The binder covers a mostly helical patch of its target, a competence protein. Valine, leucine and proline side chains lie among charged and polar groups there, and a short stretch of loop completes the site. The binder is a helical minibinder of 75 residues.

Target sequence: MAGEESAPRLAELFPDSVVAGELLRSRGWTVAVAESCTGGLLGAALTAVPGSSVYVLGGVIAYDNAVKEHLLGVDARLLEQQGAVSEDVAAAMARGAQERLGADVGLGITGVAGPGAEGGKPAGLVFVAITSPGGGRVVRLEGDRGRDRNRANAVVAALRLVVEAP

Starting binder sequence: NIIQSLIEEVIAIYAEVDKVESPVEEIKNETEDSEDPDSEENKEIIEIAEEILKELREIKKILPKMLKILRQLQQ

In silico complex, binder last:
Amino acid sequence: MAGEESAPRLAELFPDSVVAGELLRSRGWTVAVAESCTGGLLGAALTAVPGSSVYVLGGVIAYDNAVKEHLLGVDARLLEQQGAVSEDVAAAMARGAQERLGADVGLGITGVAGPGAEGGKPAGLVFVAITSPGGGRVVRLEGDRGRDRNRANAVVAALRLVVEAP
Amino acid sequence: NIIQSLIEEVIAIYAEVDKVESPVEEIKNETEDSEDPDSEENKEIIEIAEEILKELREIKKILPKMLKILRQLQQ
Repeated sequence: MAGEESAPRLAELFPDSVVAGELLRSRGWTVAVAESCTGGLLGAALTAVPGSSVYVLGGVIAYDNAVKEHLLGVDARLLEQQGAVSEDVAAAMARGAQERLGADVGLGITGVAGPGAEGGKPAGLVFVAITSPGGGRVVRLEGDRGRDRNRANAVVAALRLVVEAP
Repeated sequence: NIIQSLIEEVIAIYAEVDKVESPVEEIKNETEDSEDPDSEENKEIIEIAEEILKELREIKKILPKMLKILRQLQQ
């Protein structure tokens, strides 16, 4: 009874969440997320930090292209021409989250978690985007580490983009 | 505000550690995915990368503690 349990395990899996939260708090920035292959894991990682309601506004799990289009405003032509797993769609998802939820920072993740390829794109190919008052950036992840690891690596990349935001 | 400036500095240090950690992680992963990850040379590369990652992660455990202290000093 006297002993306290360790910190929540989700925050232990994504320790960058604490520092990302400190950056958002220090800048007075709010964040919104748009997730596809990560299925809500980024939102979970951010909200694992106690007090995160100060900076996390919410997000969209845009697993279907129709959701990317209708809720995030991703251009249908872009989805048709480049497919959902592309740099431009990730950037559009980040902007969509930022604009539609009214956040200072938008994060967008789209990719192939696996197993196996989708639409001619290999498992492990993931694009992670940030839009912030300091500017926008997209990073490309490659290499199939398995479905769960590919998803976790995408979340880590998004958190690092926040920590590194100018 | 001195405290706010120090918070930003600690976050910047954390970001710099991430920038070192990422390529070390990549070297480890690429070596593990190579055609002969079990060769003596590749085993040694993986082991060294793991040792470096361990030390970087220890540094990253300290920095959030410093952020907590700085936040308490603000009020």

All structures and binding changes here are computed by a model, not measured. Each mutant is built on the best design so far, called the reference, and compared with it.

## R71Y

Q: Would R71Y be expected to raise or lower binding relative to the starting design?

A: Lower it, most likely, and by a lot. Arg71, on the binder's second helix, forms a salt bridge with target Glu22 and sits near the like-charged target Arg25. With tyrosine, the model cannot place the binder reliably. A bulky ring may suit this charged spot poorly, but there are no trustworthy contacts to confirm that.

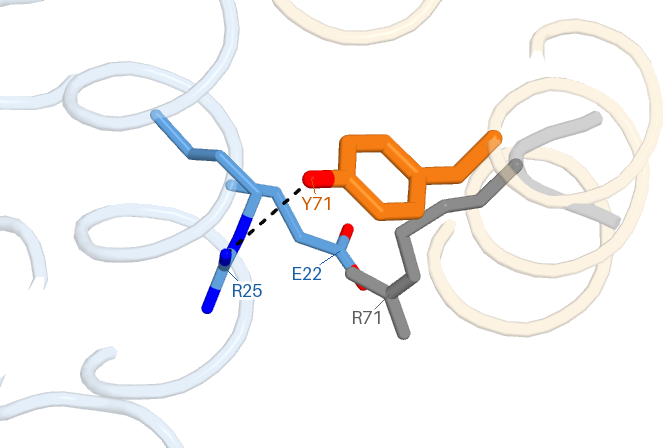
R71Y beside target Glu22 and Arg25, with the old side chain gray, the new one orange and target residues blue. Each close-up shows one of several predicted models, with close polar atoms joined by dashes; some don't hold up in repeat predictions, and the text doesn't count them.

## N29F

Q: In which direction does N29F shift predicted affinity?

A: Upward. Asn29, on the binder's first helix, rests against target Arg145, while phenylalanine spreads across the target loop at Gly143, Asp144 and Arg145. Binder Glu26 also gains a salt bridge to that arginine. The broad ring probably covers the loop better than a small amide can. This mutant becomes the reference.

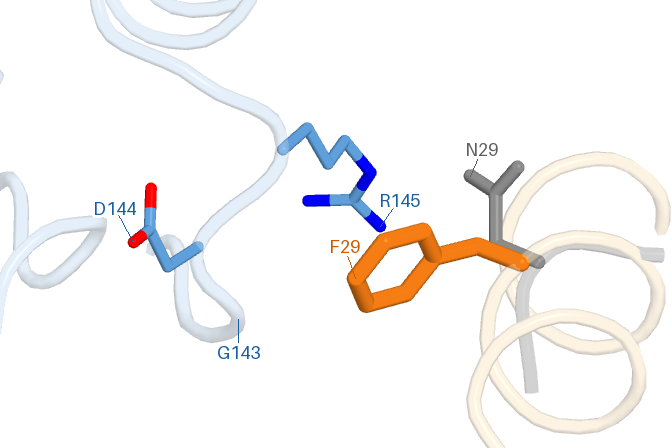
N29F with target Gly143, Asp144 and Arg145.

## N42S

Q: True or false: N42S would cost the binder some binding.

A: False; predicted binding is retained. Neither asparagine nor serine makes lasting contact with the target from this second-helix position, so the reference keeps Asn42.

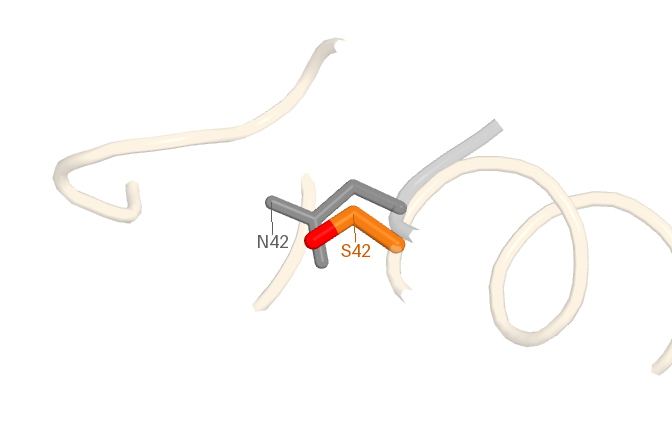
N42S, with no target residue near enough to draw.

## P64I

Q: Is it correct to say that the P64I mutant outperforms the reference?

A: Correct; it is predicted to bind better. Pro64, in the binder's second helix, only grazes target Val18 and Val19, whereas isoleucine settles against target Pro15 and Val19. Added nonpolar contact is a likely reason, and removing a proline may also steady the helix. P64I is carried forward with N29F.

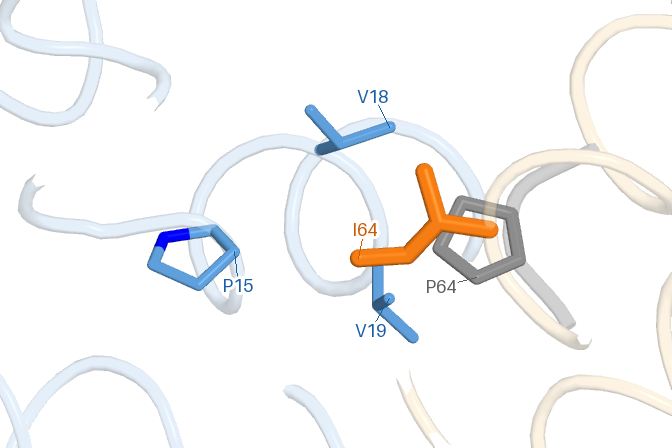
P64I with target Pro15, Val18 and Val19.

## R71N

Q: Will R71N let the binder engage the target more strongly?

A: No, about as strongly, the model predicts. Asparagine gives up the salt bridge and merely brushes target Glu22, and binder Gln4 loses contact with target Ser26. The bridge seems dispensable, perhaps because repulsion from target Arg25 disappears with it. That points to tyrosine itself as the earlier problem. Arg71 stays.

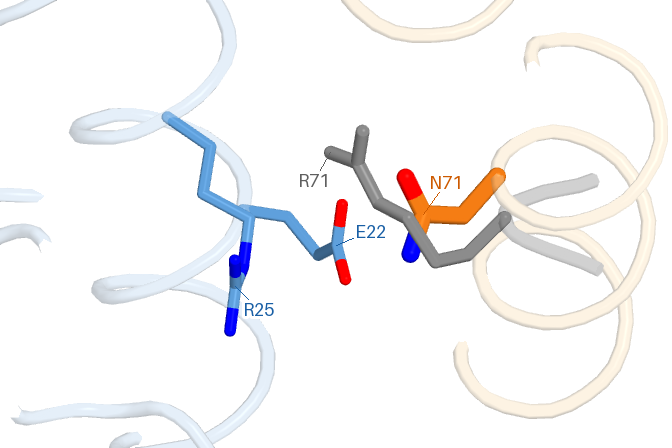
R71N with target Glu22 and Arg25.

## I11L

Q: Would I11L be expected to raise or lower binding relative to the reference?

A: Lower it, most likely. Ile11, on the binder's first helix, nestles against target Val19, Glu22 and Leu23, and leucine loses the contact with Val19. Nearby, binder Leu67 leaves target Glu22, binder Tyr14 reaches target Val163, and binder Gln4 trades packing for a hydrogen bond with target Ser26. The two side chains are the same size, so shape is the probable issue.

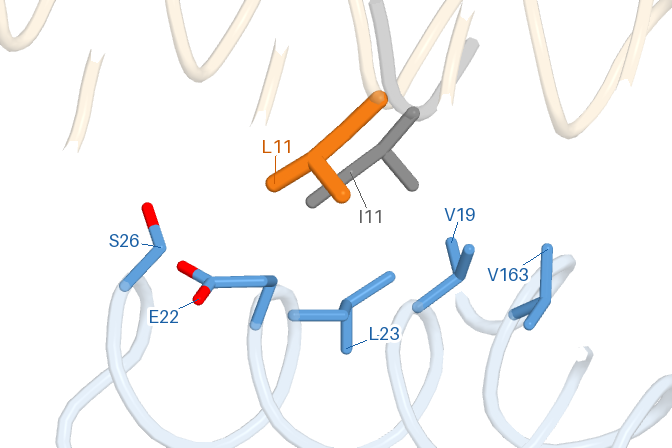
I11L with target Val19, Glu22, Leu23, Ser26 and Val163.

## E26R

Q: Which way does E26R move affinity for the target?

A: Neither way; predicted affinity is about the same. Binder Glu26, on the first helix, pairs with target Arg145, and arginine finds no steady partner. The salt bridge apparently adds little, as is common where water competes for the charges. The reference stands.

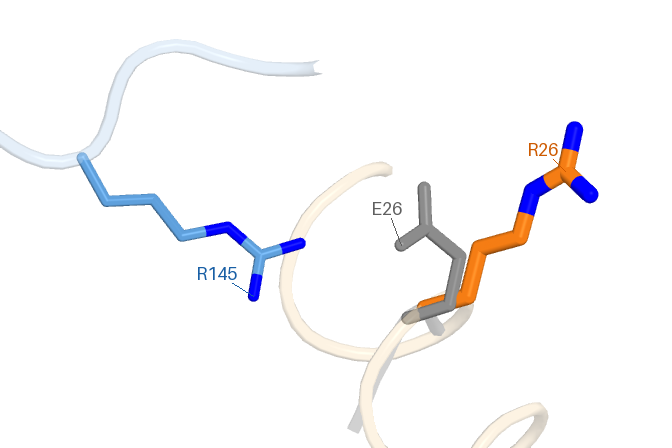
E26R with target Arg145.

## E8Y and A15G

Q: True or false: E8Y and A15G together would cost the binder some binding.

A: True, and the predicted loss is large. In the reference, both first-helix residues touch the target only lightly: binder Glu8 at target Ser26 and Arg27, and binder Ala15 at target Val163 and Glu164. The mutant yields no dependable bound structure. Glycine may loosen the helix, or tyrosine may fit badly, but the effects cannot be separated. Neither is kept.

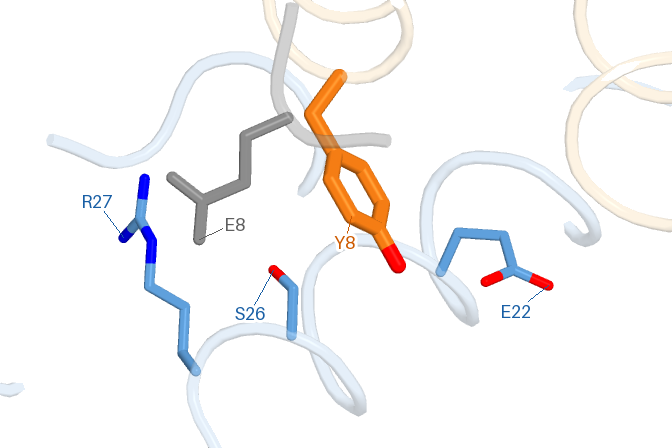
E8Y, overlaid on the earlier design's pose, with target Glu22, Ser26 and Arg27.

## Y14N

Q: Is it correct to say that Y14N outperforms the reference?

A: Incorrect; it is predicted to underperform. Tyr14, on the binder's first helix, hydrogen bonds to target Asp16 and lies against both that residue and target Val19. Asparagine keeps the hydrogen bond and the valine contact but loses the packing against Asp16. This suggests that the ring's surface matters beyond the hydrogen bond.

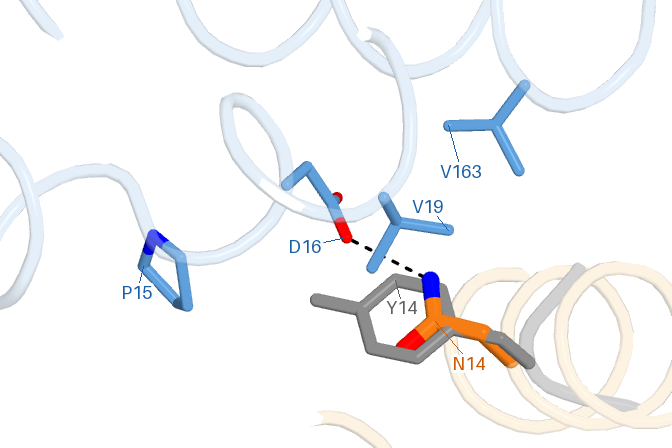
Y14N with target Pro15, Asp16, Val19 and Val163.

## E26D

Q: Will E26D let the binder hold the target more tightly?

A: No, about as tightly in the model. Aspartate is shorter than glutamate but still forms the salt bridge to target Arg145. Binder position 26 again looks tolerant, and Glu26 remains.

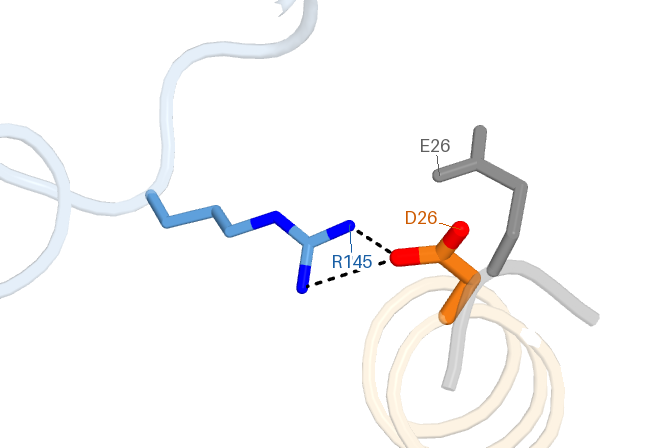
E26D with target Arg145.

## I11T

Q: Should we expect I11T to raise or lower binding?

A: Lower it, with a large predicted drop. Threonine still meets target Val19 and Leu23 but loses target Glu22, and binder Gln4 slips off target Ser26. Threonine branches like isoleucine, yet it is smaller and brings a hydroxyl, which is probably costly beside nonpolar side chains. Ile11 stays.

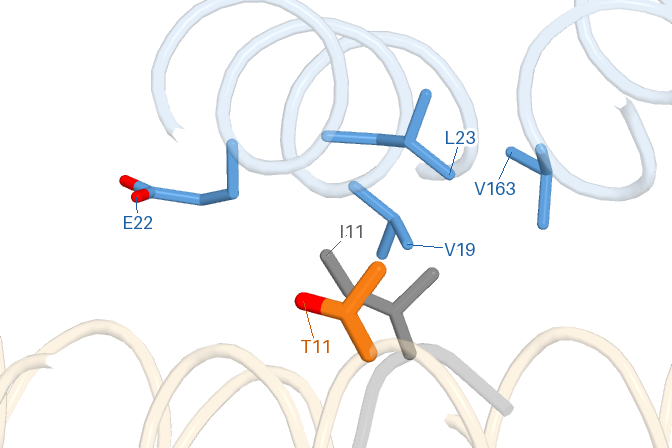
I11T with target Val19, Glu22, Leu23 and Val163.

## E25D

Q: In which direction does E25D shift affinity?

A: Neither; computed affinity is essentially unchanged. Binder Glu25, on the first helix, forms a salt bridge with target Arg160, while aspartate pairs with target Arg145 instead. One bridge seems to stand in for the other, and the reference is unchanged.

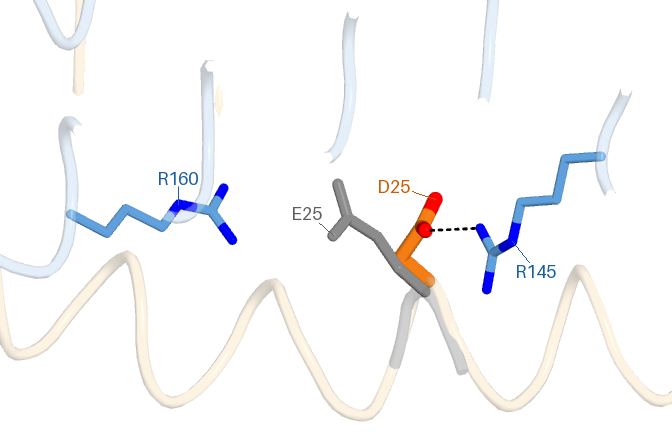
E25D with target Arg145 and Arg160.

## A15I

Q: True or false: A15I would cost the binder some of its binding.

A: True; predicted binding falls. Binder Ala15 only skims target Val163 and Glu164, while isoleucine presses against Val163. That added contact does not explain the loss, though a branched side chain may crowd this spot. The reference keeps alanine.

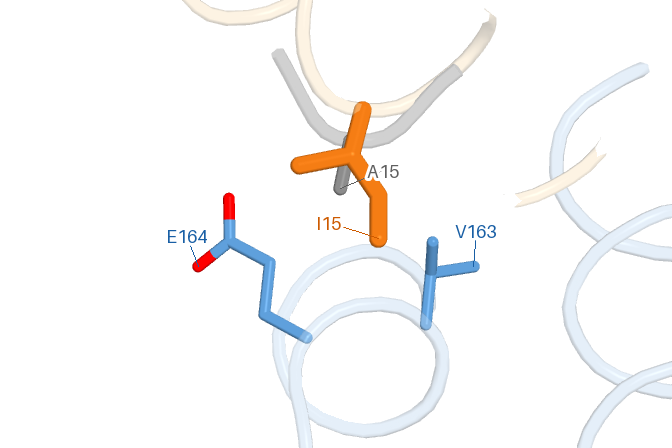
A15I with target Val163 and Glu164.

## S22N

Q: Is it correct to say that S22N binds better than the reference?

A: Incorrect; the two are predicted to be on par. Serine and asparagine both hydrogen bond to target Arg160 from this first-helix position, so either appears to do the job. Binder Ser22 is retained.

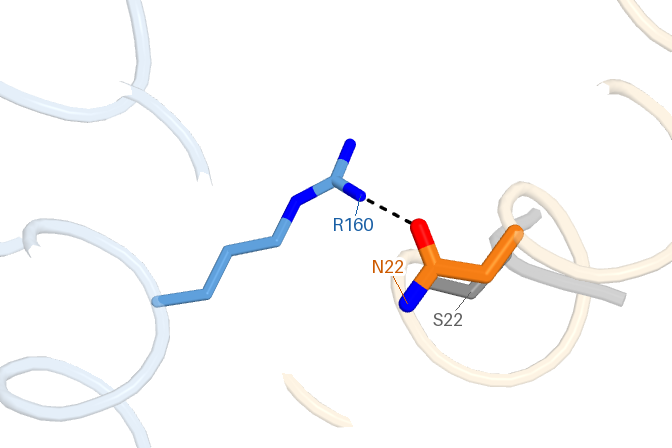
S22N with target Arg160.

## D18N and E30K

Q: Will D18N and E30K together let the binder engage the target more strongly?

A: Yes, more strongly, by prediction. Binder Asp18, on the first helix, forms a salt bridge with target Arg160 but also sits near the negative target residues Asp16 and Glu164. Neutral asparagine gives up the bridge, still leans on Arg160 and escapes the like charges. Binder position 30, farther along the helix, has no lasting target contact before or after.

Elsewhere, binder Gln4 loses contact with target Ser26, and binder Arg71 is no longer close to target Arg25. Reduced repulsion is a plausible explanation, but neither substitution is tested alone, so neither can take the credit. Both are carried forward.

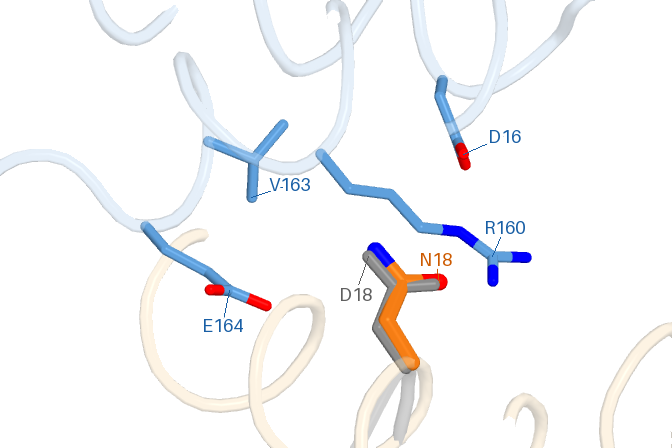
D18N with target Asp16, Arg160, Val163 and Glu164.

## What this target wants

The best design combines D18N, N29F, E30K and P64I. It is predicted to bind far better than the starting design, and its interface is modelled with confidence.

Final binder sequence: NIIQSLIEEVIAIYAEVNKVESPVEEIKFKTEDSEDPDSEENKEIIEIAEEILKELREIKKILIKMLKILRQLQQ

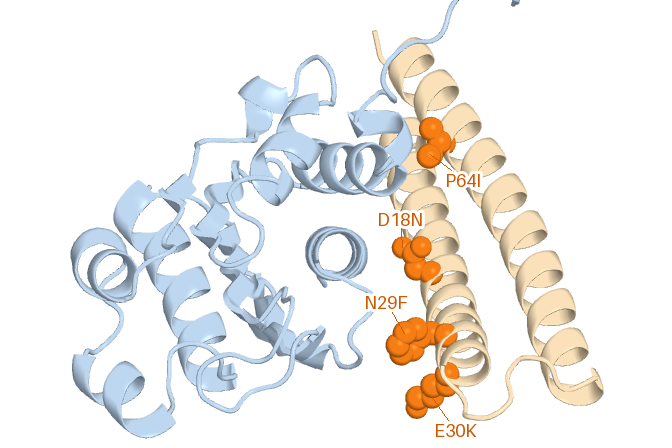
The final complex, with the target pale blue, the binder pale orange and side chains that differ from the start as orange spheres.

The predictions favor well-fitted nonpolar packing around target Val19, supplied by binder Ile11, Tyr14, Ile64 and Leu67. They prefer isoleucine at binder positions 11 and 64, tyrosine's ring at 14, and an aromatic Phe29 against the target loop around Arg145.

Polar contacts look more forgiving. Binder Glu21, Ser22 and Glu25 meet target Arg160, and binder Lys60 pairs with target Asp16, although positions 21 and 60 go untested. Similar side chains serve equally well at binder positions 22 and 25, and the salt bridges from 26 and 71 can each go at little predicted cost. Near the target's acidic residues, neutral binder Asn18 is favored, at least alongside Lys30.

On the binder, the predictions argue against leucine and especially threonine at 11, asparagine at 14, isoleucine in place of the small Ala15, tyrosine at 71, and the pairing of Tyr8 with Gly15.